Q: The target is dynein light chain from Guillardia theta: MNYPLVRVRGEQRACYGSDLSAYKHTDMKEEMRAEAVEVIVSSVEKFQNKYDLAAKVVKETMDKKFAPNWHCIIGQGFGFEVMCERNSLLYMFLNGNLAILLFKF

The starting minibinder is: PFPNVPFEYERDAPDGTVTVTLPNGTVFTFAFSKDPDDIRIFREDDDRLRIEITFETPDGTIVIIKLYIDLNR

This is the structural model for those sequences.
């Protein structure tokens, strides 16, 4: 795939513990963002504290809906710096400090 | 970079999970949708760890994901 890669940086600074549904950073178009958020929320709720399973299901679902090579990272309290395809990155928080990073590369 | 950072670190390879235990007992777990080829942990500064996760794609491209953990939490 020869699409441009962009460098995206995210800091864990806004909305700590006060807005559980807020997400900090995305360059996804509106329709993709809405789908990705729904997939993430559903997977995290379904698997609760089994975040390896949730991450895998998110990746697999996005691969099916939007073409392959998605990566998902779930953890608490992390910032990030990645290279990814333009329009593919979503960084959001659930359940206080549970951070989810989703992007295509 | 100093790979001998004195933080407990455990790789649960079948699940693509890494666990970092902070000195105050707080546990961070990172779950990856794909198993990394390399994981390294550095002290970025007095307040942060940097975790570098590396994937090598079949065409030889090296992907580095940098994650940051705030030690003040």
């Amino acid at each position: 795939m020869n699409y441009p890669l962009v460098r995206v940086r995210g800091e864990q600074r806004a909305c700590y513990g006060s807005d559980l549904s807020a997400y900090k950073h995305t360059d996804m178009k509106e329709e993709m963002r809405a789908e990705a958020v729904e997939v993430i929320v559903s997977s995290v709720e379904k698997f609760q504290n089994k975040y390896d399973l949730a991450a895998k299901v998110v990746k697999e679902t996005m691969d099916k809906k939007f073409a392959p090579n998605w990566h998902c990272i779930i953890g608490q309290g992390f910032g990030f710096e990645v290279m990814c395809e333009r329009n593919s990155l979503l960084y959001m928080f659930l359940n206080g400090n549970l951070a989810i990073l989703l992007f295509k590369f | 970079p100093f790979p001998n950072v004195p933080f407990e670190y455990e790789r649960d390879a079948p699940d693509g999970t890494v666990t970092v235990t902070l000195p105050n007992g707080t546990v961070f777990t990172f779950a990856f949708s794909k198993d990394p080829d390399d994981i390294r942990i550095f002290r970025e500064d007095d307040d942060r760890l940097r975790i570098e996760i590396t994937f090598e794609t079949p065409d030889g491209t090296i992907v580095i994901i940098k994650l940051y953990i705030d030690l003040n939490r």

A: All structures and binding effects here are computed, not measured.

Q: Binder Thr29 grazes the target, Phe32 rests on target Ile73, and Lys66 pairs backbones with target Glu81. Is T29Y+F32R+K66H bad news for binding?

A: No, it's predicted to be neutral. The binder shifts, with Tyr29 meeting target Tyr51, Asp52 and Ile74, and Arg32 reaching target His71. His66 keeps the backbone bond. Gains and losses may cancel.

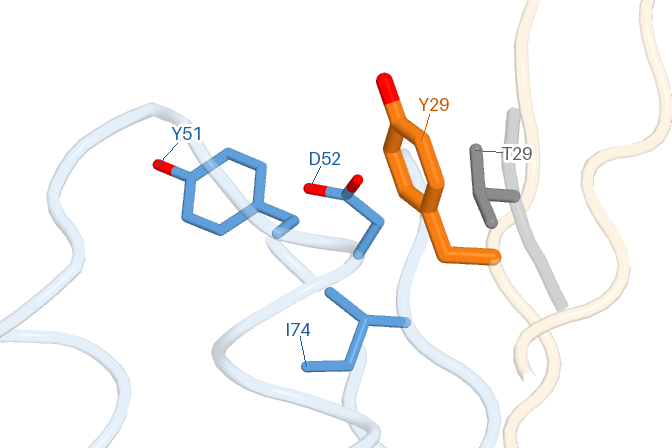
T29Y near target Tyr51, Asp52 and Ile74, with the old side chain gray, the new one orange and target residues blue. Throughout, dashed lines are the polar contacts of just the one model drawn; the description keeps to bonds found in a majority of the models.

Q: Binder Thr57 has no steady contact, while Tyr68 lies on target Gly79 and Phe80. What happens with T57L+Y68W?

A: Binding probably stays level. Leu57 reaches target Phe105 and Trp68 adds target Arg9 and Glu81, but the pose shifts and other packing is lost.

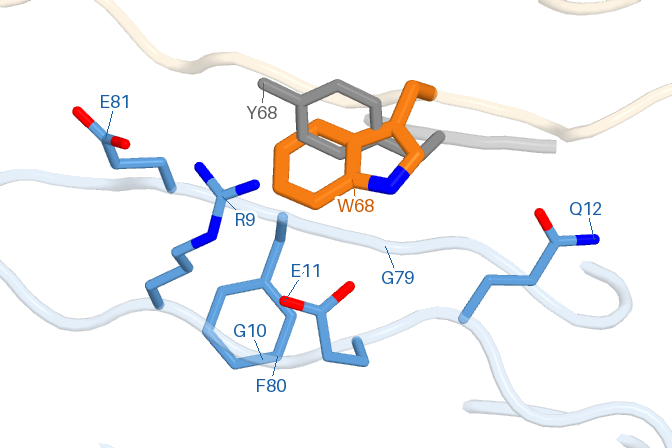
Y68W near target Arg9, Gly79, Phe80 and Glu81.

Q: Binder Ser33 hydrogen-bonds to target Cys72, Leu67 touches target Phe78, and Arg73 makes little contact. Would I regret ordering S33A+L67R+R73Y?

A: Probably; predicted binding is far worse, with no reliable pose. A charge at the hydrophobic Leu67 site is a plausible cause, though it isn't isolated.

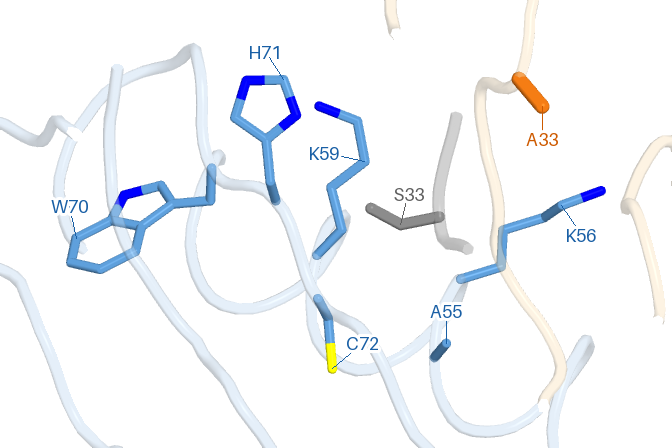
S33A near target Lys59 and Cys72.

Q: Binder Ala31 sits against target Tyr51 and Asp52, with Lys66 and Tyr68 along target Gly79 to Glu81. What is the predicted effect of A31F+K66W+Y68N?

A: None. Phe31 adds packing on target Ile74, and Asn68 loses target Phe80. All keep their backbone hydrogen bonds, which may matter more than these side chains.

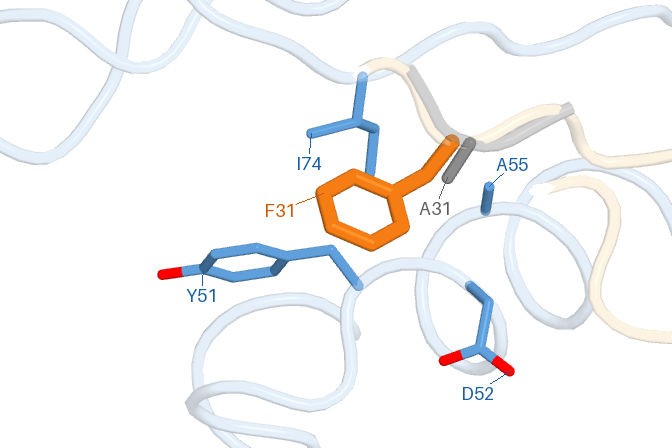
A31F near target Tyr51, Asp52 and Ile74.

Q: Binder Asp15 and Ala31 adjoin target Asp52, and Leu67 touches target Phe78. Does D15T+A31R+L67F spell trouble?

A: Yes, predicted binding suffers. Thr15 loses contact, while Phe67 adds target Ile73 and Phe80. Arg31 moves to target Cys72, Lys56 and Lys59, where its positive charge may be unwelcome.

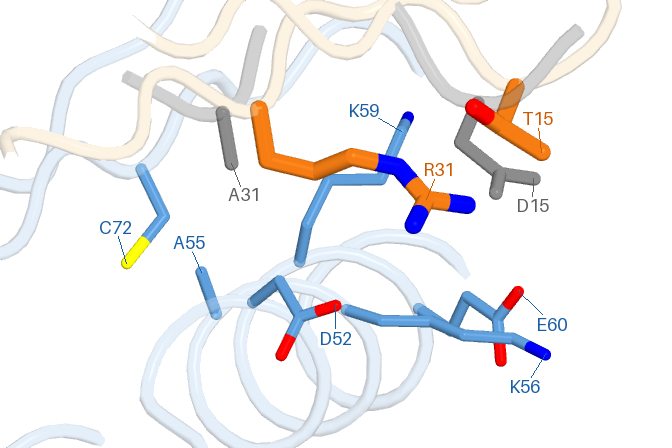
A31R and D15T near target Asp52, Lys56 and Lys59.

Q: Binder Phe30 touches target Phe78, Arg48 brushes target Glu11, and Tyr68 covers target Gly79 and Phe80. What does F30L+R48K+Y68F do?

A: Binding is expected to hold steady. Leu30 and Phe68 keep the old packing, and Lys48 has no lasting contact. The Tyr68 hydroxyl seems dispensable.

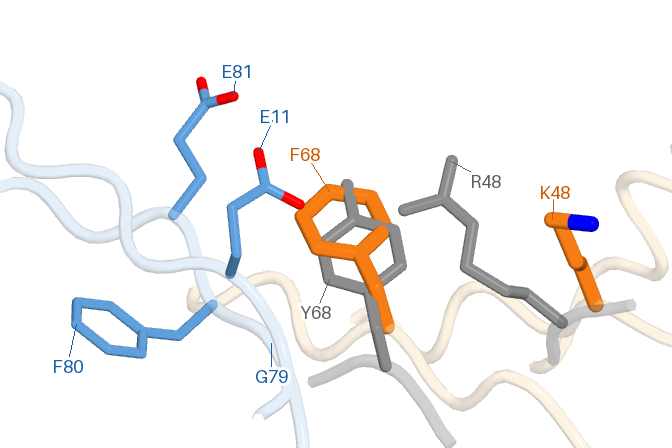
Y68F and R48K near target Glu11, Gly79 and Phe80.

Q: Binder Lys66 lies against target Glu81, and Leu67 against target Phe78. Would I be sorry I ordered K66E+L67F?

A: Probably; modelled binding falls sharply. Glu66 keeps the backbone bond but likely repels target Glu81. Phe67 reaches target Ile73 as binder Ile65 loses it, so crowding may contribute.

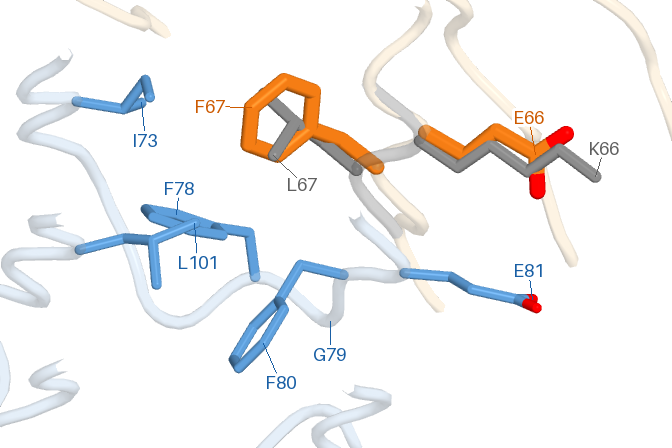
L67F and K66E near target Ile73, Phe78 and Glu81.

Q: Binder Phe28 rests on target Gln76, Leu67 on target Phe78, and Tyr68 on target Gly79 and Phe80. A verdict on the prediction on F28L+L67W+Y68I?

A: Decline. It's a large one, leaving no dependable pose to explain it. Tryptophan may be too bulky at position 67, but the other mutations could share the blame.

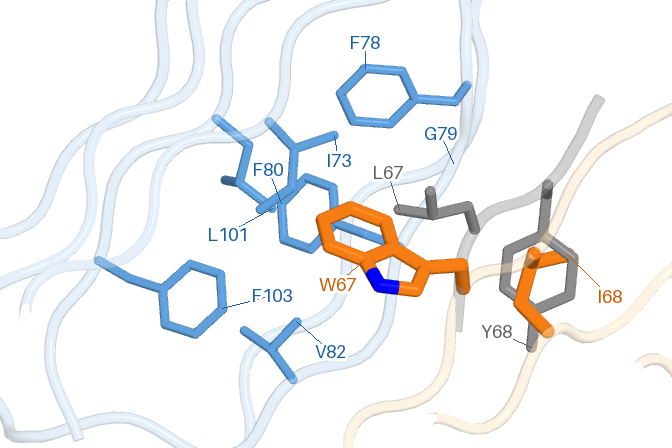
L67W and Y68I near target Ile73, Phe78 and Phe80.

Q: Binder Pro1 and Arg11 lack steady contacts, while Ser33 bonds to target Cys72. Is P1M+R11K+S33A bad news?

A: No, the prediction is neutral. Met1 and Lys11 make no lasting contact, and Ala33 keeps the backbone pairing without the hydroxyl. S33A alone therefore seems unlikely to explain the drop with S33A+L67R+R73Y.

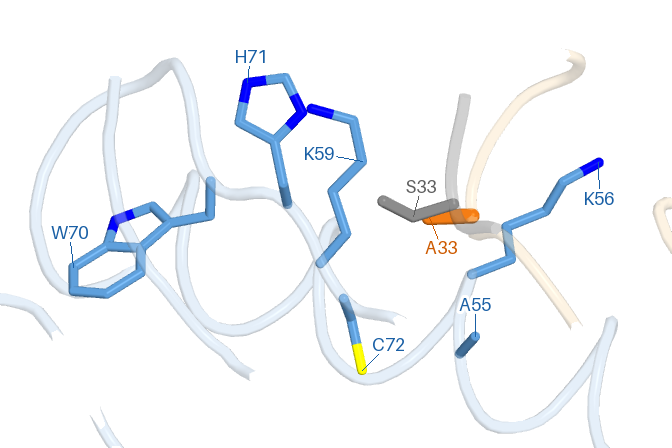
S33A near target Ala55, Lys59 and Cys72.

Q: Binder Ser33 also touches target Ala55 and Lys59, and Tyr68 pairs with target Gly79. What happens with S33G+Y68W?

A: Binding probably stays level. Gly33 hardly touches the target. Trp68 reaches target Arg9 and binder Asp15 gains a salt bridge to target Lys56, perhaps compensating.

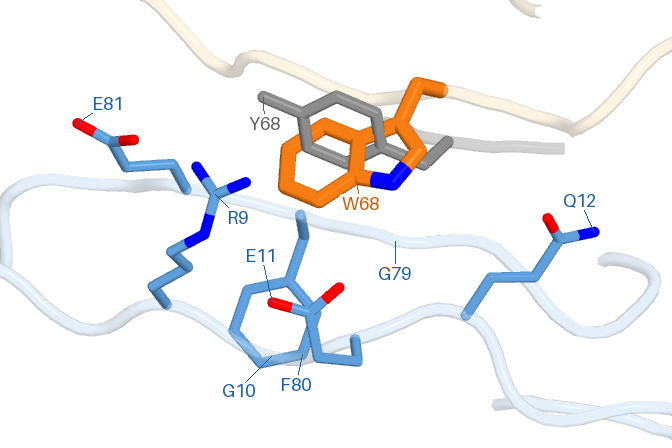
Y68W near target Arg9, Gly79 and Phe80.

Q: Binder Ala31 pairs with target Ile74, Lys66 with target Glu81, and Leu67 touches target Phe78. Is A31M+K66E+L67I an order I'd regret?

A: Probably; predicted binding gets worse. Met31 shifts to target Cys72, and Ile67 adds target Ile73. Glu66 again sits by target Glu81, making repulsion the recurring suspect.

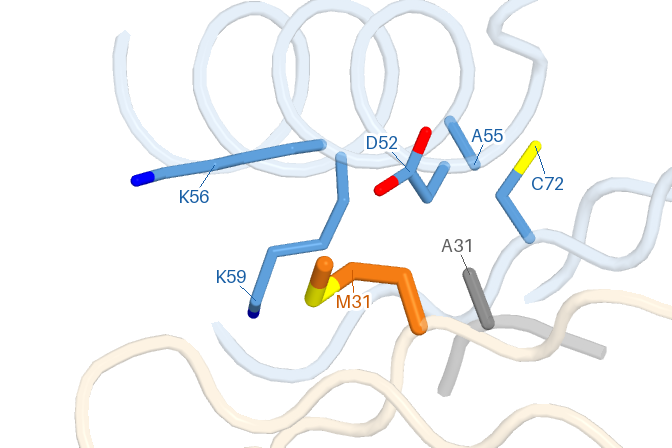
A31M near target Ala55, Lys56, Lys59 and Cys72.

Q: Binder Asp15 adjoins target Asp52, Val63 touches target Phe105, and Ile65 meets target Ile73, Val82 and Phe103. The expected effect of D15H+V63Y+I65W?

A: None. His15 loses contact, Tyr63 adds target Leu5 and Met83, and Trp65 trades target Ile73 for His71 and Phe105. The shifted pose seems to accommodate the rings without benefiting.

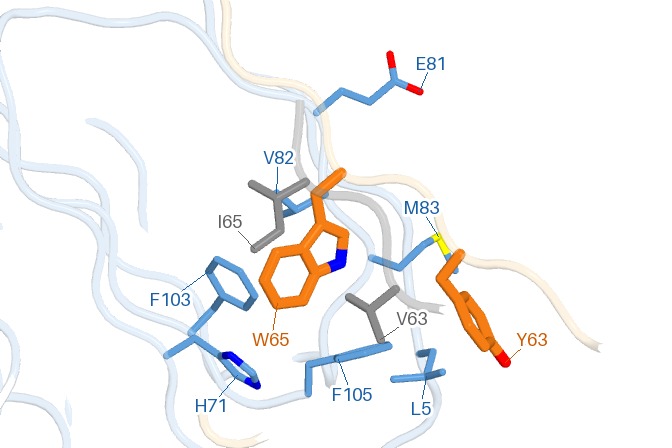
I65W and V63Y near target Leu5, His71, Phe103 and Phe105.

Q: Binder Phe28 touches target Gln76, Phe30 touches target Phe78, and Ala31 pairs with target Ile74. Is F28Y+F30M+A31V bad for binding?

A: No, good news: predicted binding rises, and this becomes the parent sequence. Tyr28 hydrogen-bonds to the backbone of target Gln76 and Gly77, which a phenylalanine side chain cannot do. The strand slides, putting Met30 on target Ile73 and Val31 against target Ala55, Lys56 and Lys59, paired with Cys72. Arg31 and Met31 moved similarly in poorer variants, so sliding alone seems insufficient. No single mutation can take the credit.

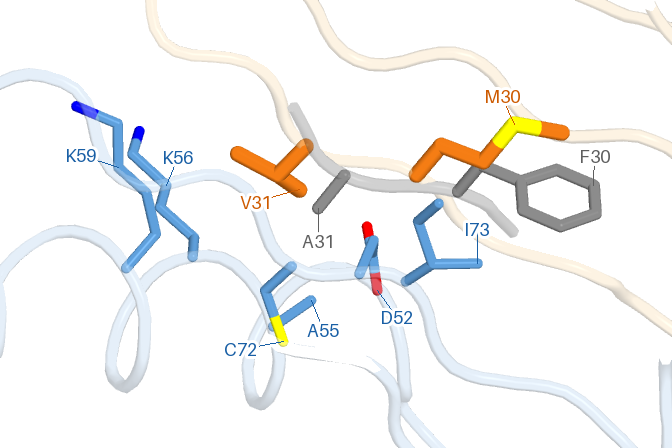
A31V and F30M near target Ala55, Lys59, Cys72 and Ile73.

Q: In this parent sequence, Val27 skims target Ile74 to Gln76, Leu67 touches target Ile73 and Phe78, and Tyr68 covers target Gly79 and Phe80. What does V27H+L67M+Y68L do?

A: Binding probably doesn't change. His27 stays peripheral, and flexible Met67 preserves leucine's packing. Leu68 loses target Phe80 but keeps the backbone bond, which apparently suffices.

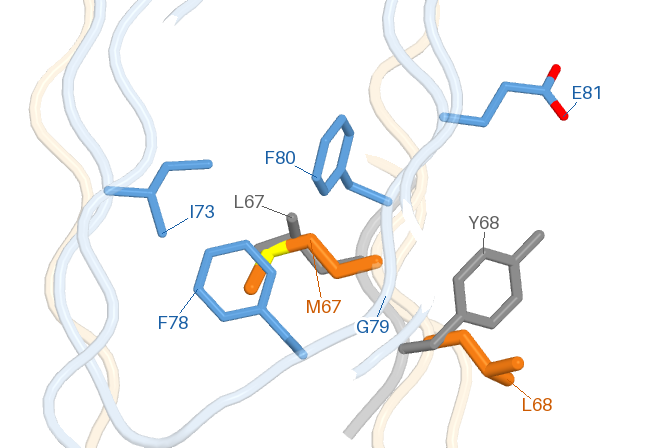
Y68L and L67M near target Ile73, Phe78 and Gly79.

Q: Binder Val27 makes little contact, Met30 rests on target Ile73, and Lys66 on target Glu81. Would I regret V27L+M30W+K66Y?

A: Probably; computed binding weakens. Tyr66 keeps its contacts and Leu27 bonds to target Gln76. Trp30 spreads to target Gly75, Gln76 and Phe78, while binder Tyr28 loses contacts there, suggesting the larger ring displaces it.

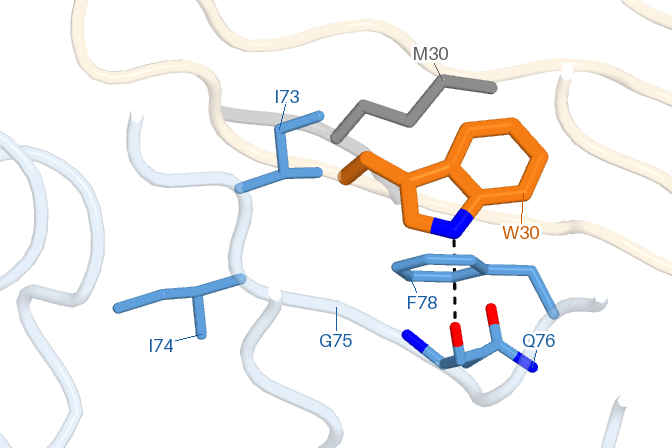
M30W near target Ile73, Gly75, Gln76 and Phe78.

Q: Binder Thr29 now touches target Tyr51 and Asp52 and pairs with Ile74, while Thr57 lacks steady contact. A verdict on the prediction on T29V+T57L?

A: Improvement. Both mutations carry forward. Val29 keeps threonine's contacts with a less polar side chain, Leu57 reaches target Phe105, and binder Lys34 gains target Asn69 and Phe105. Extra hydrophobic burial may help, though T57L brought no gain alongside Y68W in the earlier parent sequence.

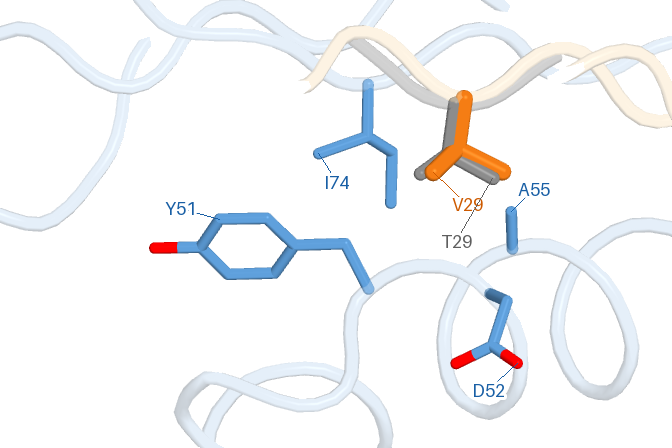
T29V near target Tyr51, Asp52 and Ile74.

Q: Which design comes out best?

A: The one carrying F28Y+T29V+F30M+A31V+T57L, predicted to bind far better than the start: PFPNVPFEYERDAPDGTVTVTLPNGTVYVMVFSKDPDDIRIFREDDDRLRIEITFELPDGTIVIIKLYIDLNR

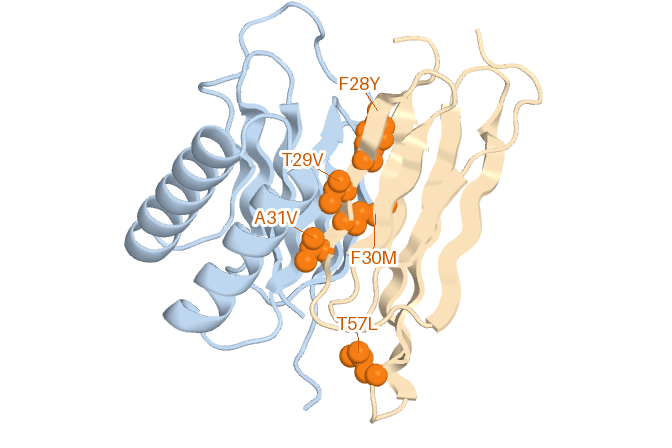
The final complex, with the target pale blue, the binder pale orange and the mutated side chains as orange spheres.

Q: What does this target want from a binder?

A: The predictions favor backbone pairing on both sides of a hydrophobic patch: binder positions 29 and 31 with target Ile74 and Cys72, and 66 and 68 with target Glu81 and Gly79.

On the binder, they favor tyrosine at 28 for hydrogen bonds to the target's backbone, compact valines at 29 and 31 against its helix, methionine at 30, and leucine or methionine at 67. Hydrophobic side chains at 57, 63 and 65 cover target Phe105, and Asp15 forms a salt bridge with target Lys56. Position 68 accepts varied side chains.

The choices to avoid, all inferred from combined mutations, are glutamate at 66, arginine or aromatic rings at 67, tryptophan at 30, and long arginine or methionine side chains at 31.